# A helical minibinder for an Anaerolineaceae cyclic nucleotide-binding protein

The binder covers a mostly helical surface of a cyclic nucleotide-binding protein from unclassified Anaerolineaceae, where a stripe of hydrophobic side chains runs between charged patches. Two helices of the 87-residue binder lie along it. All structures and binding changes here come from computer prediction, not laboratory measurement.

Target (possibly one domain of the protein): MANLIPIDTLKKFSLFQDFKEEDLARIQKLLHYRAVEKDEIILLKGELSDQLIFVEKGWFKSEKTSKEGRQQTLRFIGPKEVINEYSVFSEEPNAATIIALEKADIYYLNKSDVEVLLDQSSSFARAVIVNLAKRIQILLNHVENLSLYSVEQRLARYLLDEAKDGIVRRQTWKTQAEIAAHLGTVVDVVNRILQKFERQGLISISRKLIKILDSDRLKAITEKFE

Starting binder: DIDERVAVAEIMFDYFEESVDEELAILRHLLRRVDRLAERGSGADPAEIRELQAMLRDQIRLLEEKKGEARAELEALRAERRRERAQ

Folding the sequences together gives this model.
Amino acid sequence: MANLIPIDTLKKFSLFQDFKEEDLARIQKLLHYRAVEKDEIILLKGELSDQLIFVEKGWFKSEKTSKEGRQQTLRFIGPKEVINEYSVFSEEPNAATIIALEKADIYYLNKSDVEVLLDQSSSFARAVIVNLAKRIQILLNHVENLSLYSVEQRLARYLLDEAKDGIVRRQTWKTQAEIAAHLGTVVDVVNRILQKFERQGLISISRKLIKILDSDRLKAITEKFE
Amino acid sequence: DIDERVAVAEIMFDYFEESVDEELAILRHLLRRVDRLAERGSGADPAEIRELQAMLRDQIRLLEEKKGEARAELEALRAERRRERAQ
Repeated sequence: MANLIPIDTLKKFSLFQDFKEEDLARIQKLLHYRAVEKDEIILLKGELSDQLIFVEKGWFKSEKTSKEGRQQTLRFIGPKEVINEYSVFSEEPNAATIIALEKADIYYLNKSDVEVLLDQSSSFARAVIVNLAKRIQILLNHVENLSLYSVEQRLARYLLDEAKDGIVRRQTWKTQAEIAAHLGTVVDVVNRILQKFERQGLISISRKLIKILDSDRLKAITEKFE
Repeated sequence: DIDERVAVAEIMFDYFEESVDEELAILRHLLRRVDRLAERGSGADPAEIRELQAMLRDQIRLLEEKKGEARAELEALRAERRRERAQ
């Protein structure tokens, strides 16, 4: 018998947080394991996909081509996250290309099994709808306004709050994903503002850490946009 | 700098709009499936089916409204840029 994902681990995925135990047990038996290599593309933008993907270990990036033709990293995707909900649930082509940044472990659920569950059980449909409503609230709570001031203020506050002896330690993918989620924005905007702060002499950026160089000026940013 | 503020806002709005459109596609698909459950008499409680339909319709309405509000906010910021460039 293939290794079954523990029910407690399955519950950590946002999609399954409010599923009933009997539905979780059915899901557990339908999941398939897959090992993924660094740089492997697991989804291509524009293709139809038939797998809902659950990340157990490892990190991925989501990419799109911008209106100006440049490749953009939209977000980093890590453990406990689900990939491809859009294509599977909406029956539309993949919205982005997903690439492994390191060796990873995933589980997947075939779309045909998802469709059977949706058609056979109003309680399963209800659980999916409740999960989507929670995701919608998170999306709305994270997007308060489009002003750069608000994002800059929140990033400056984050750096001051997280620093220990003027240093914020980084893990490459997890830290950026956490910052973007905390600020209600995307990684590209976080990176853009971090580069701005570095050009202004407020911080110094390296692979492993962000060093605060001028905390007084950084604090002033948190106070200007009241 | 207003040009930078608009550039960031456009990136954020594009992400927000795409996220909302993706959620809307899912919600509309699910509403079609729940409507079919109601038509088949699938053994589901009719009151529960009506509740699910109401939840889906409410979320669709909310997202459509919020997308319009966000677009208006972006256009207001673009208008600010036009005014500053005219000075």

Each mutant is made from the current lead, initially the starting binder, and compared with it. Substitutions and positions always refer to the binder.

## A to T at position 9

Predicted binding is unchanged. In the first helix, alanine only grazes target L146, while the larger threonine rests against it. The added contact brings no evident benefit, so the starting binder remains the current lead.

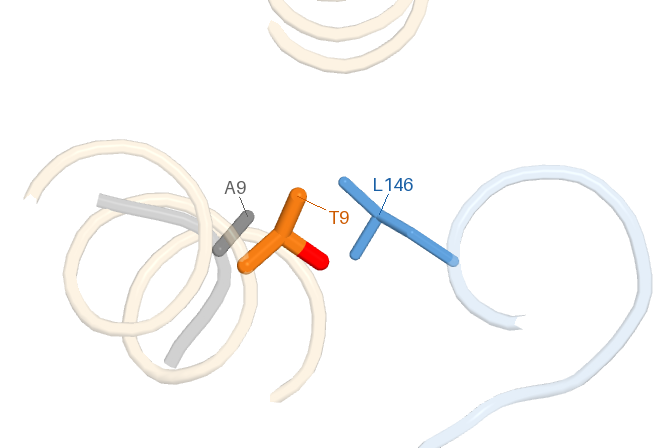
A to T at position 9 beside target L146, with the old side chain in gray, the new one in orange and target residues in blue. Each close-up shows one of several predicted models, with close polar atoms joined by dashes; the discussion ignores those that don't recur across predictions.

## E to W at position 4, E to Q at 22, Q to L at 59

Predicted binding is improved, and this mutant becomes the current lead. W4 gives up a salt bridge to target R192 but lies against target L148, R192 and K196. Q22 still touches target Y86, now without a charge. In the second helix, L59 keeps glutamine's partners, target A133 and I136, and plausibly suits these nonpolar residues better. The three contributions cannot be separated.

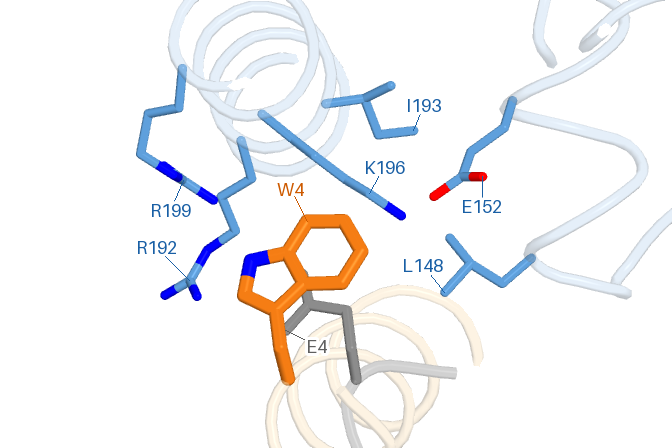
E to W at position 4, with target L148, R192, K196 and their neighbors.

## V to T at position 20, L to I at 27, L to K at 56

Together these are predicted to be neutral and are not kept. T20 sits more firmly on target L139, and position 27 shifts from target I136 to I129 and L132. K56 loses leucine's contact with target I129, so gains and losses may cancel.

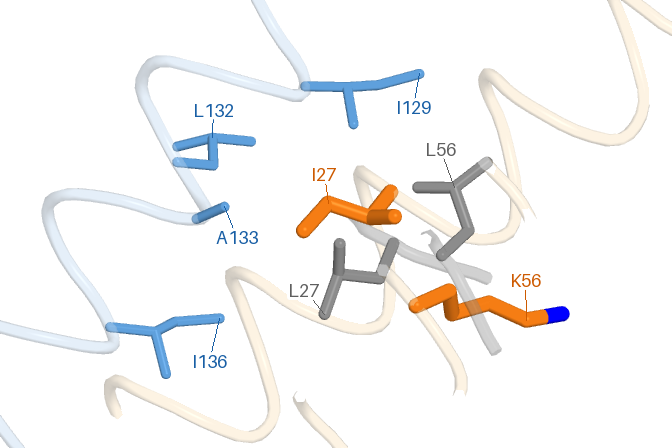
L to I at position 27 and L to K at 56, with target I129, L132, A133 and I136.

## W to E at position 4, H to T at 29

The pair is predicted to be beneficial and is carried forward. The restored E4 touches only target L148, so tryptophan's broad contact appears dispensable. T29 loses histidine's contact with target F89, stays against S90 and E91, and adds a hydrogen bond to the S90 backbone. That bond may explain the gain, though neither substitution is tested alone.

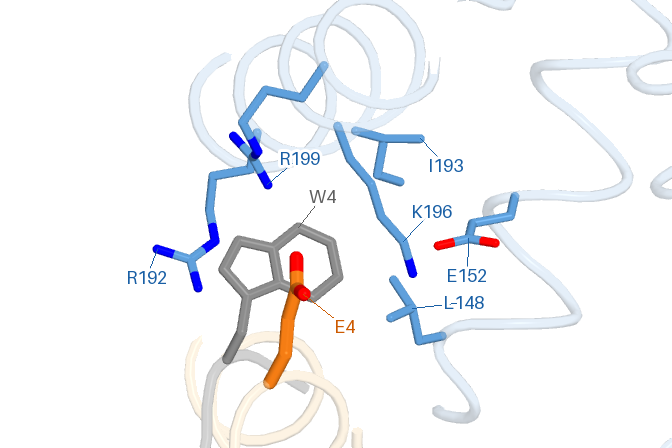
W to E at position 4, with target L148, R192, K196 and their neighbors.

## S to W at position 19, L to Y at 37, M to V at 55

Predicted binding is sharply reduced, and the current lead stands. W19 adds bulk but still meets only target L139. Leucine at 37 touches target D119, Q120 and S122, whereas tyrosine keeps just D119. The shorter V55 hardly reaches target I129, on which methionine rests. Poorly fitting rings, lost hydrophobic contact or both could be responsible.

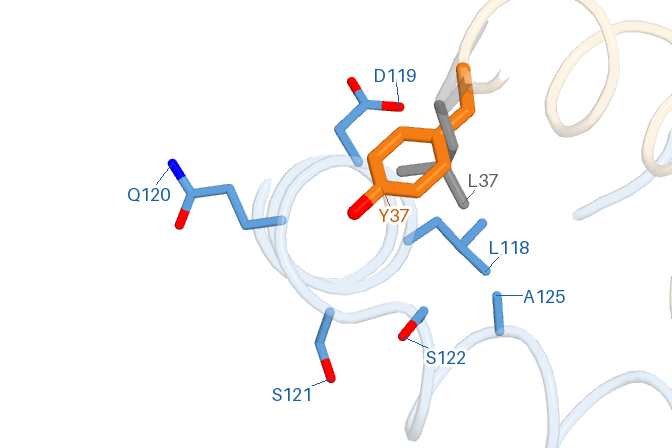
L to Y at position 37, with target D119, Q120, S122 and nearby residues.

## R to H at position 36

The substitution is predicted to be neutral and is dropped. Arginine forms a salt bridge with target D119, while the shorter, mostly uncharged histidine makes no lasting contact. This ion pair seems to contribute little.

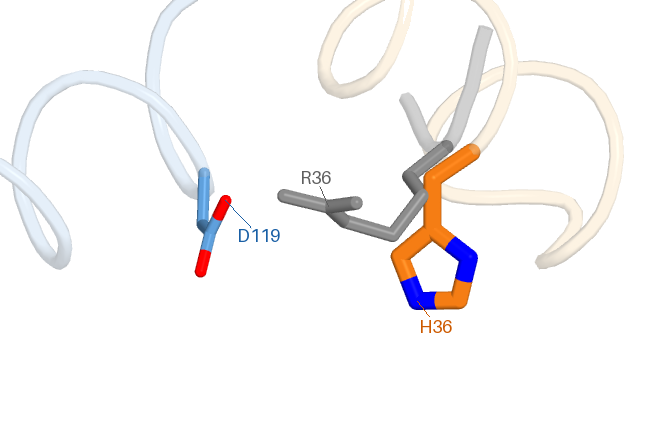
R to H at position 36, with target D119.

## R to Y at position 5, Y to T at 15, E to I at 73

This mutant leaves predicted binding unchanged and is set aside. Position 5 moves from target L148 and Y149 to S150. The smaller T15 keeps target V186 but loses T185, while I73 adds target S147 to the existing L146 contact. These exchanges suggest a tolerant end of the interface.

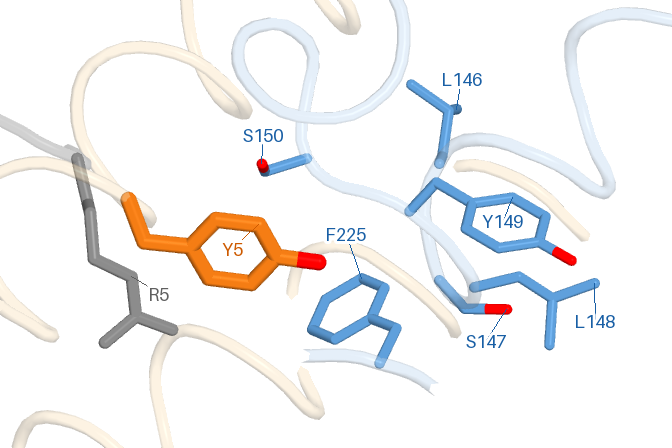
R to Y at position 5, with target L148, Y149, S150 and surrounding residues.

## E to D at position 48, E to G at 51, L to Y at 59

The combination is predicted to be strongly deleterious and is discarded. The shorter D48 loses a hydrogen bond to target S122 and only brushes R126. G51 removes a salt bridge to target R126, and glycine also tends to weaken helices. Y59 still contacts target A133 and I136, although its ring may fit less well. Any of these could contribute.

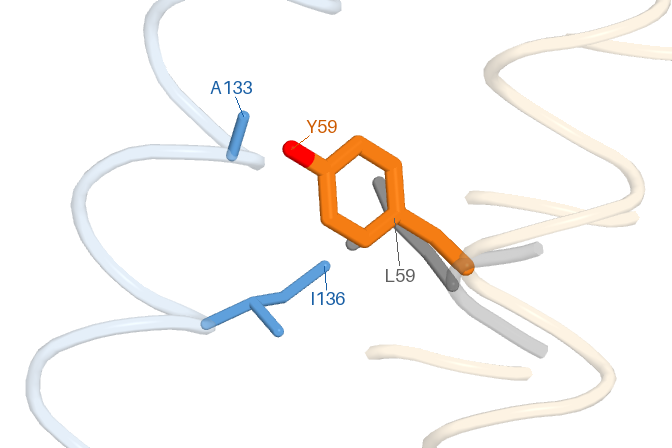
L to Y at position 59, with target A133 and I136.

## E to K at position 23, L to R at 30, L to I at 59

Predicted binding is greatly reduced, so none is retained. K23 touches target I136 and L139, but a positive charge replaces the salt bridge to target R135. R30 leaves target L118 to bond with the F89 backbone and E91. I59, branched closer to the backbone than leucine, scarcely reaches target A133 and I136. The new polar bonds apparently fail to offset these losses.

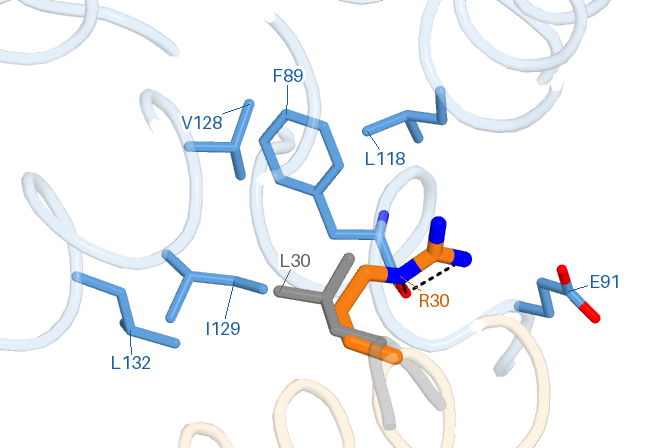
L to R at position 30, with target F89, E91, L118 and nearby residues.

## L to M at position 37

With this single substitution, predicted binding is improved, giving a new current lead. Methionine keeps target S122 but loses D119 and Q120, and binder D14 loses a salt bridge to target K67. The contacts do not explain the gain. A flexible, unbranched chain may simply fit this polar edge more easily than leucine or tyrosine.

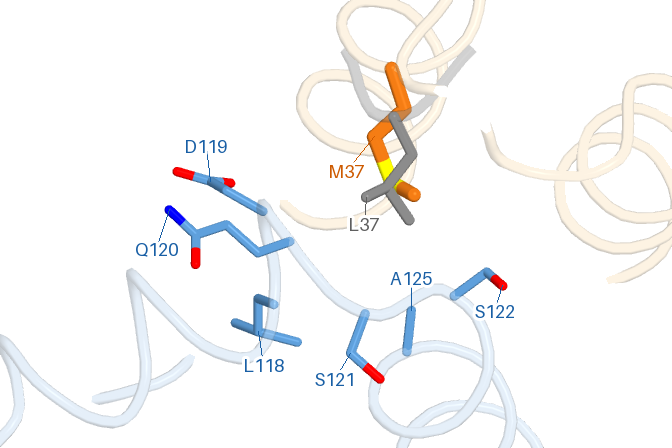
L to M at position 37, with target D119, Q120, S122 and nearby residues.

## T to S at position 29, L to Y at 30, A to K at 70

These substitutions are predicted to be deleterious and are not adopted. S29 bonds to the backbone of target F89 instead of S90 and loses threonine's packing. Y30 reaches beyond target L118 to F89, V128 and L132. K70 bonds to the backbones of target V143 and E144, where alanine only skims L146. Meanwhile, binder I26 loses target S90 and binder E48 loses its salt bridge to target R126, so the added bulk may disturb the fit.

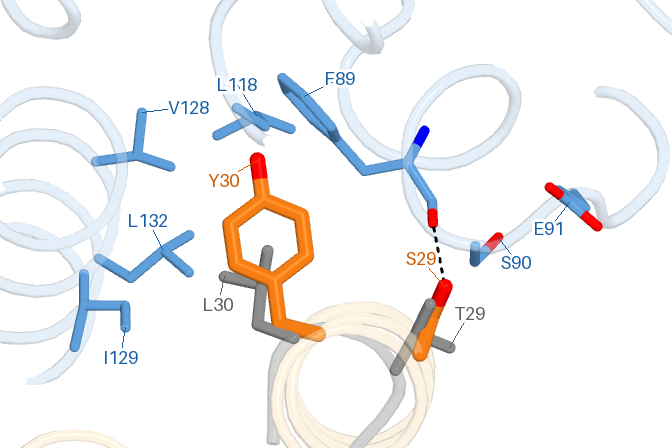
L to Y at position 30 and T to S at 29, with target F89, S90, L118 and nearby residues.

## L to M at position 30

Predicted binding is unchanged, and leucine stays. Methionine preserves the contact with target L118 and extends to V128 and I129. This hydrophobic patch seems to accept either aliphatic chain without rewarding extra reach.

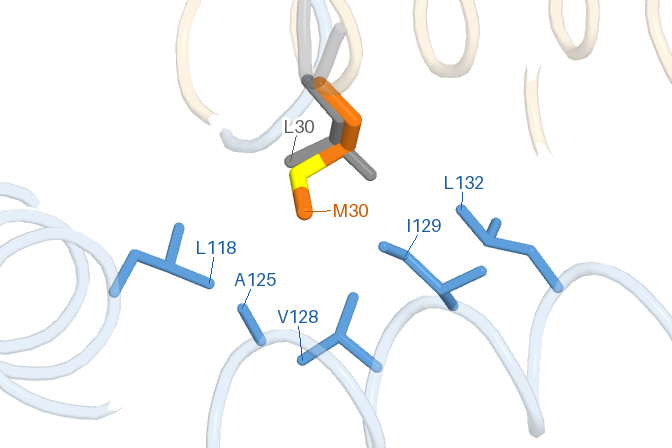
L to M at position 30, with target L118, A125, V128, I129 and L132.

## F to V at position 13, I to Y at 49

The pair is predicted to be neutral and is left behind. Both side chains at 13 only graze target L146, and neither at 49 makes steady target contact, which probably explains the tolerance.

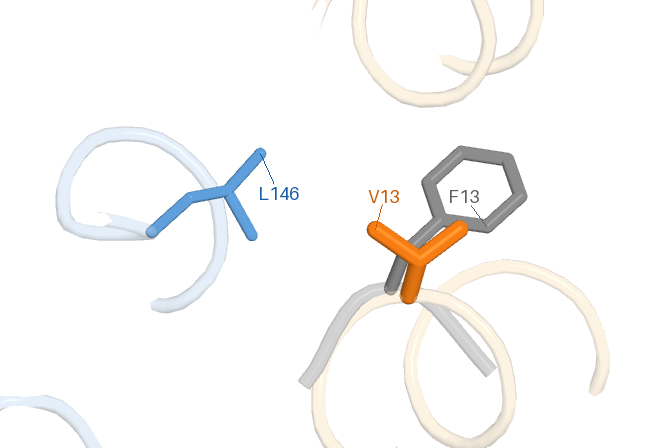
F to V at position 13, with target L146.

## A to S at position 9

Serine leaves predicted binding unchanged, so alanine is retained. The hydroxyl gains a hydrogen bond to the target L146 backbone, perhaps merely replacing one with water. As with threonine, closer contact here earns nothing evident.

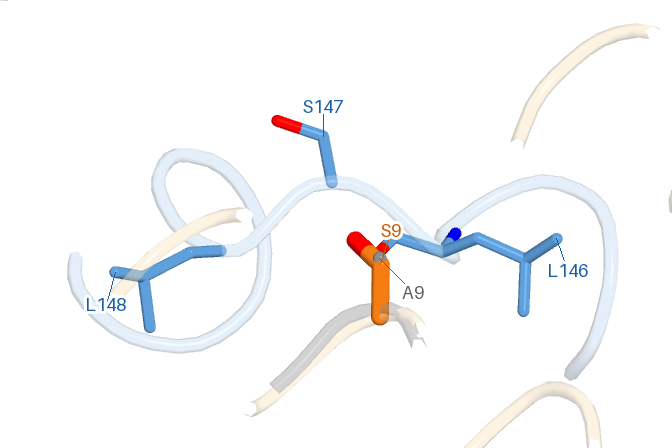
A to S at position 9, with target L146, S147 and L148.

## E to Q at position 23, E to I at 51

Predicted binding is reduced, and both glutamates stay. Q23 still rests on target I136 but loses the salt bridge to R135. I51 loses the bridge to target R126 and makes only glancing contact. Since glutamine nearly preserves glutamate's shape, charge probably matters at one or both sites.

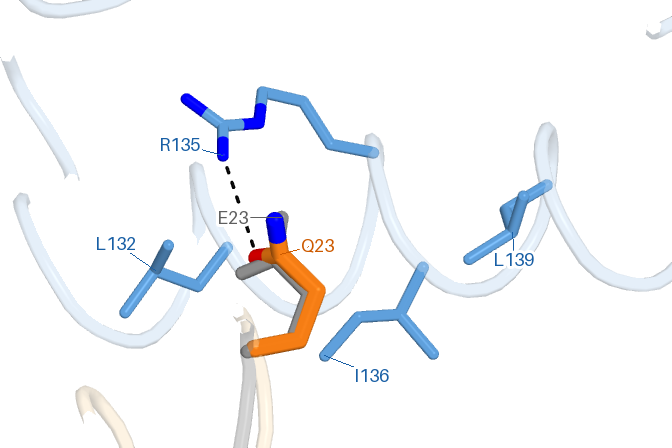
E to Q at position 23, with target L132, R135, I136 and L139.

## R to S at position 5, A to R at 9, A to D at 70

This mutant is predicted to be deleterious and is dropped. S5 loses arginine's contact with target L148, and R9 finds no steady partner. D70 puts a charge near hydrophobic target V143, hardly touching it. Binder E4 also loses target L148 and its salt bridge to K196, suggesting that this end loosens.

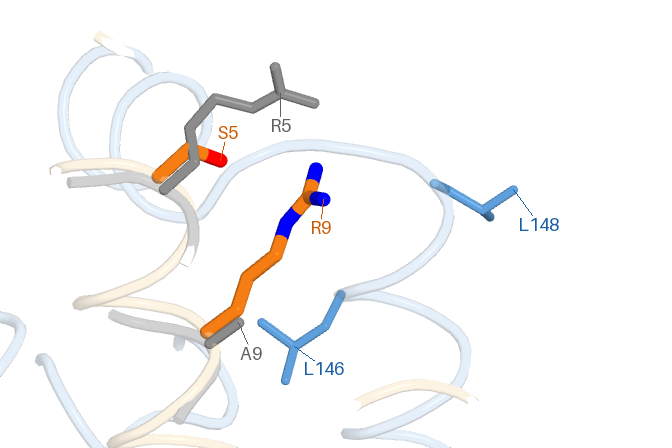
A to R at position 9 and R to S at 5, with target L146 and L148.

## E to W at position 18, A to D at 25

Predicted binding is unchanged, and the current lead stands. W18 trades a salt bridge to target K64 for packing against K64, L74, A95 and A96. D25 hydrogen-bonds to target Y86, which alanine only brushes, but approaches the like-charged target E92. The electrostatic costs may cancel the gains.

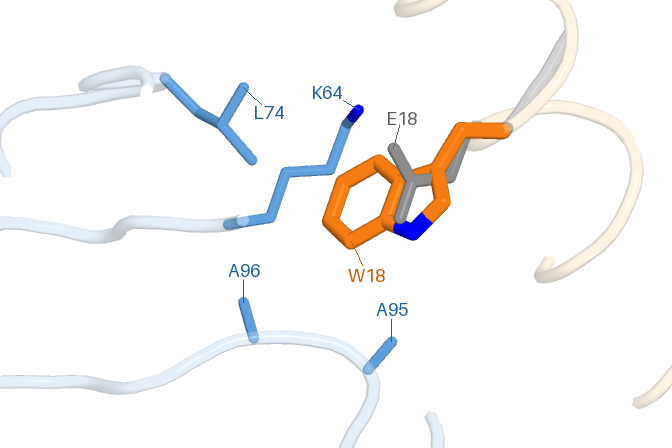
E to W at position 18, with target K64, L74, A95 and A96.

## What this target wants from a binder

The best design overall is the mutant made by L to M at position 37: DIDERVAVAEIMFDYFEESVDQELAILRTLLRRVDRMAERGSGADPAEIRELQAMLRDLIRLLEEKKGEARAELEALRAERRRERAQ

It also carries E to Q at position 22, H to T at 29 and Q to L at 59. Its predicted binding is greatly improved over the start, and its interface is modelled with confidence.

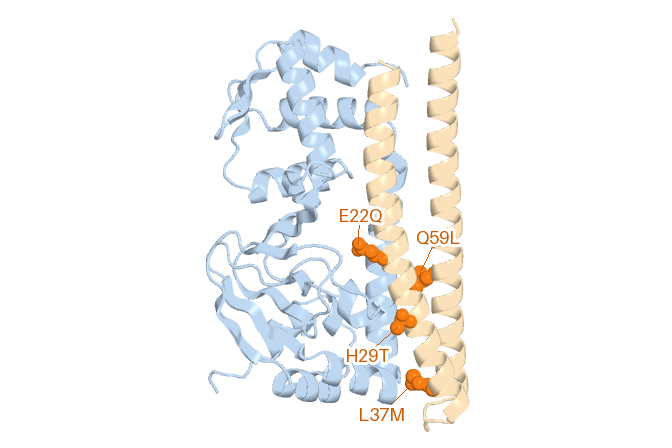
The final complex, with the target in pale blue, the binder in pale orange and side chains that differ from the start as orange spheres.

The predictions favor a hydrophobic center. Binder I26 covers target Y86, F89 and L132, and L or M at position 30 meets target L118. Binder L52 and M55 rest on target I129, and L59 on target A133 and I136. Further along, binder F16 and L62 meet target L140, and binder V8, I11 and M12 meet target V189. Several of these positions are never varied, so their roles are inferred from contacts alone.

Around that center, the predictions favor glutamates at 23, facing target R135, and at 48 and 51, facing target R126. They also favor threonine at 29 by the target S90 backbone and methionine at 37 by target S122. Of these preferences, only the last rests on a single substitution.

They argue against removing those glutamates, shortening M55, placing Y or R at 30, replacing L59 with Y or I, or adding rings at 19 and 37, although each warning comes from combined substitutions. Extra contacts at positions 9, 18 or 25 bring no predicted gain in the mutants tested.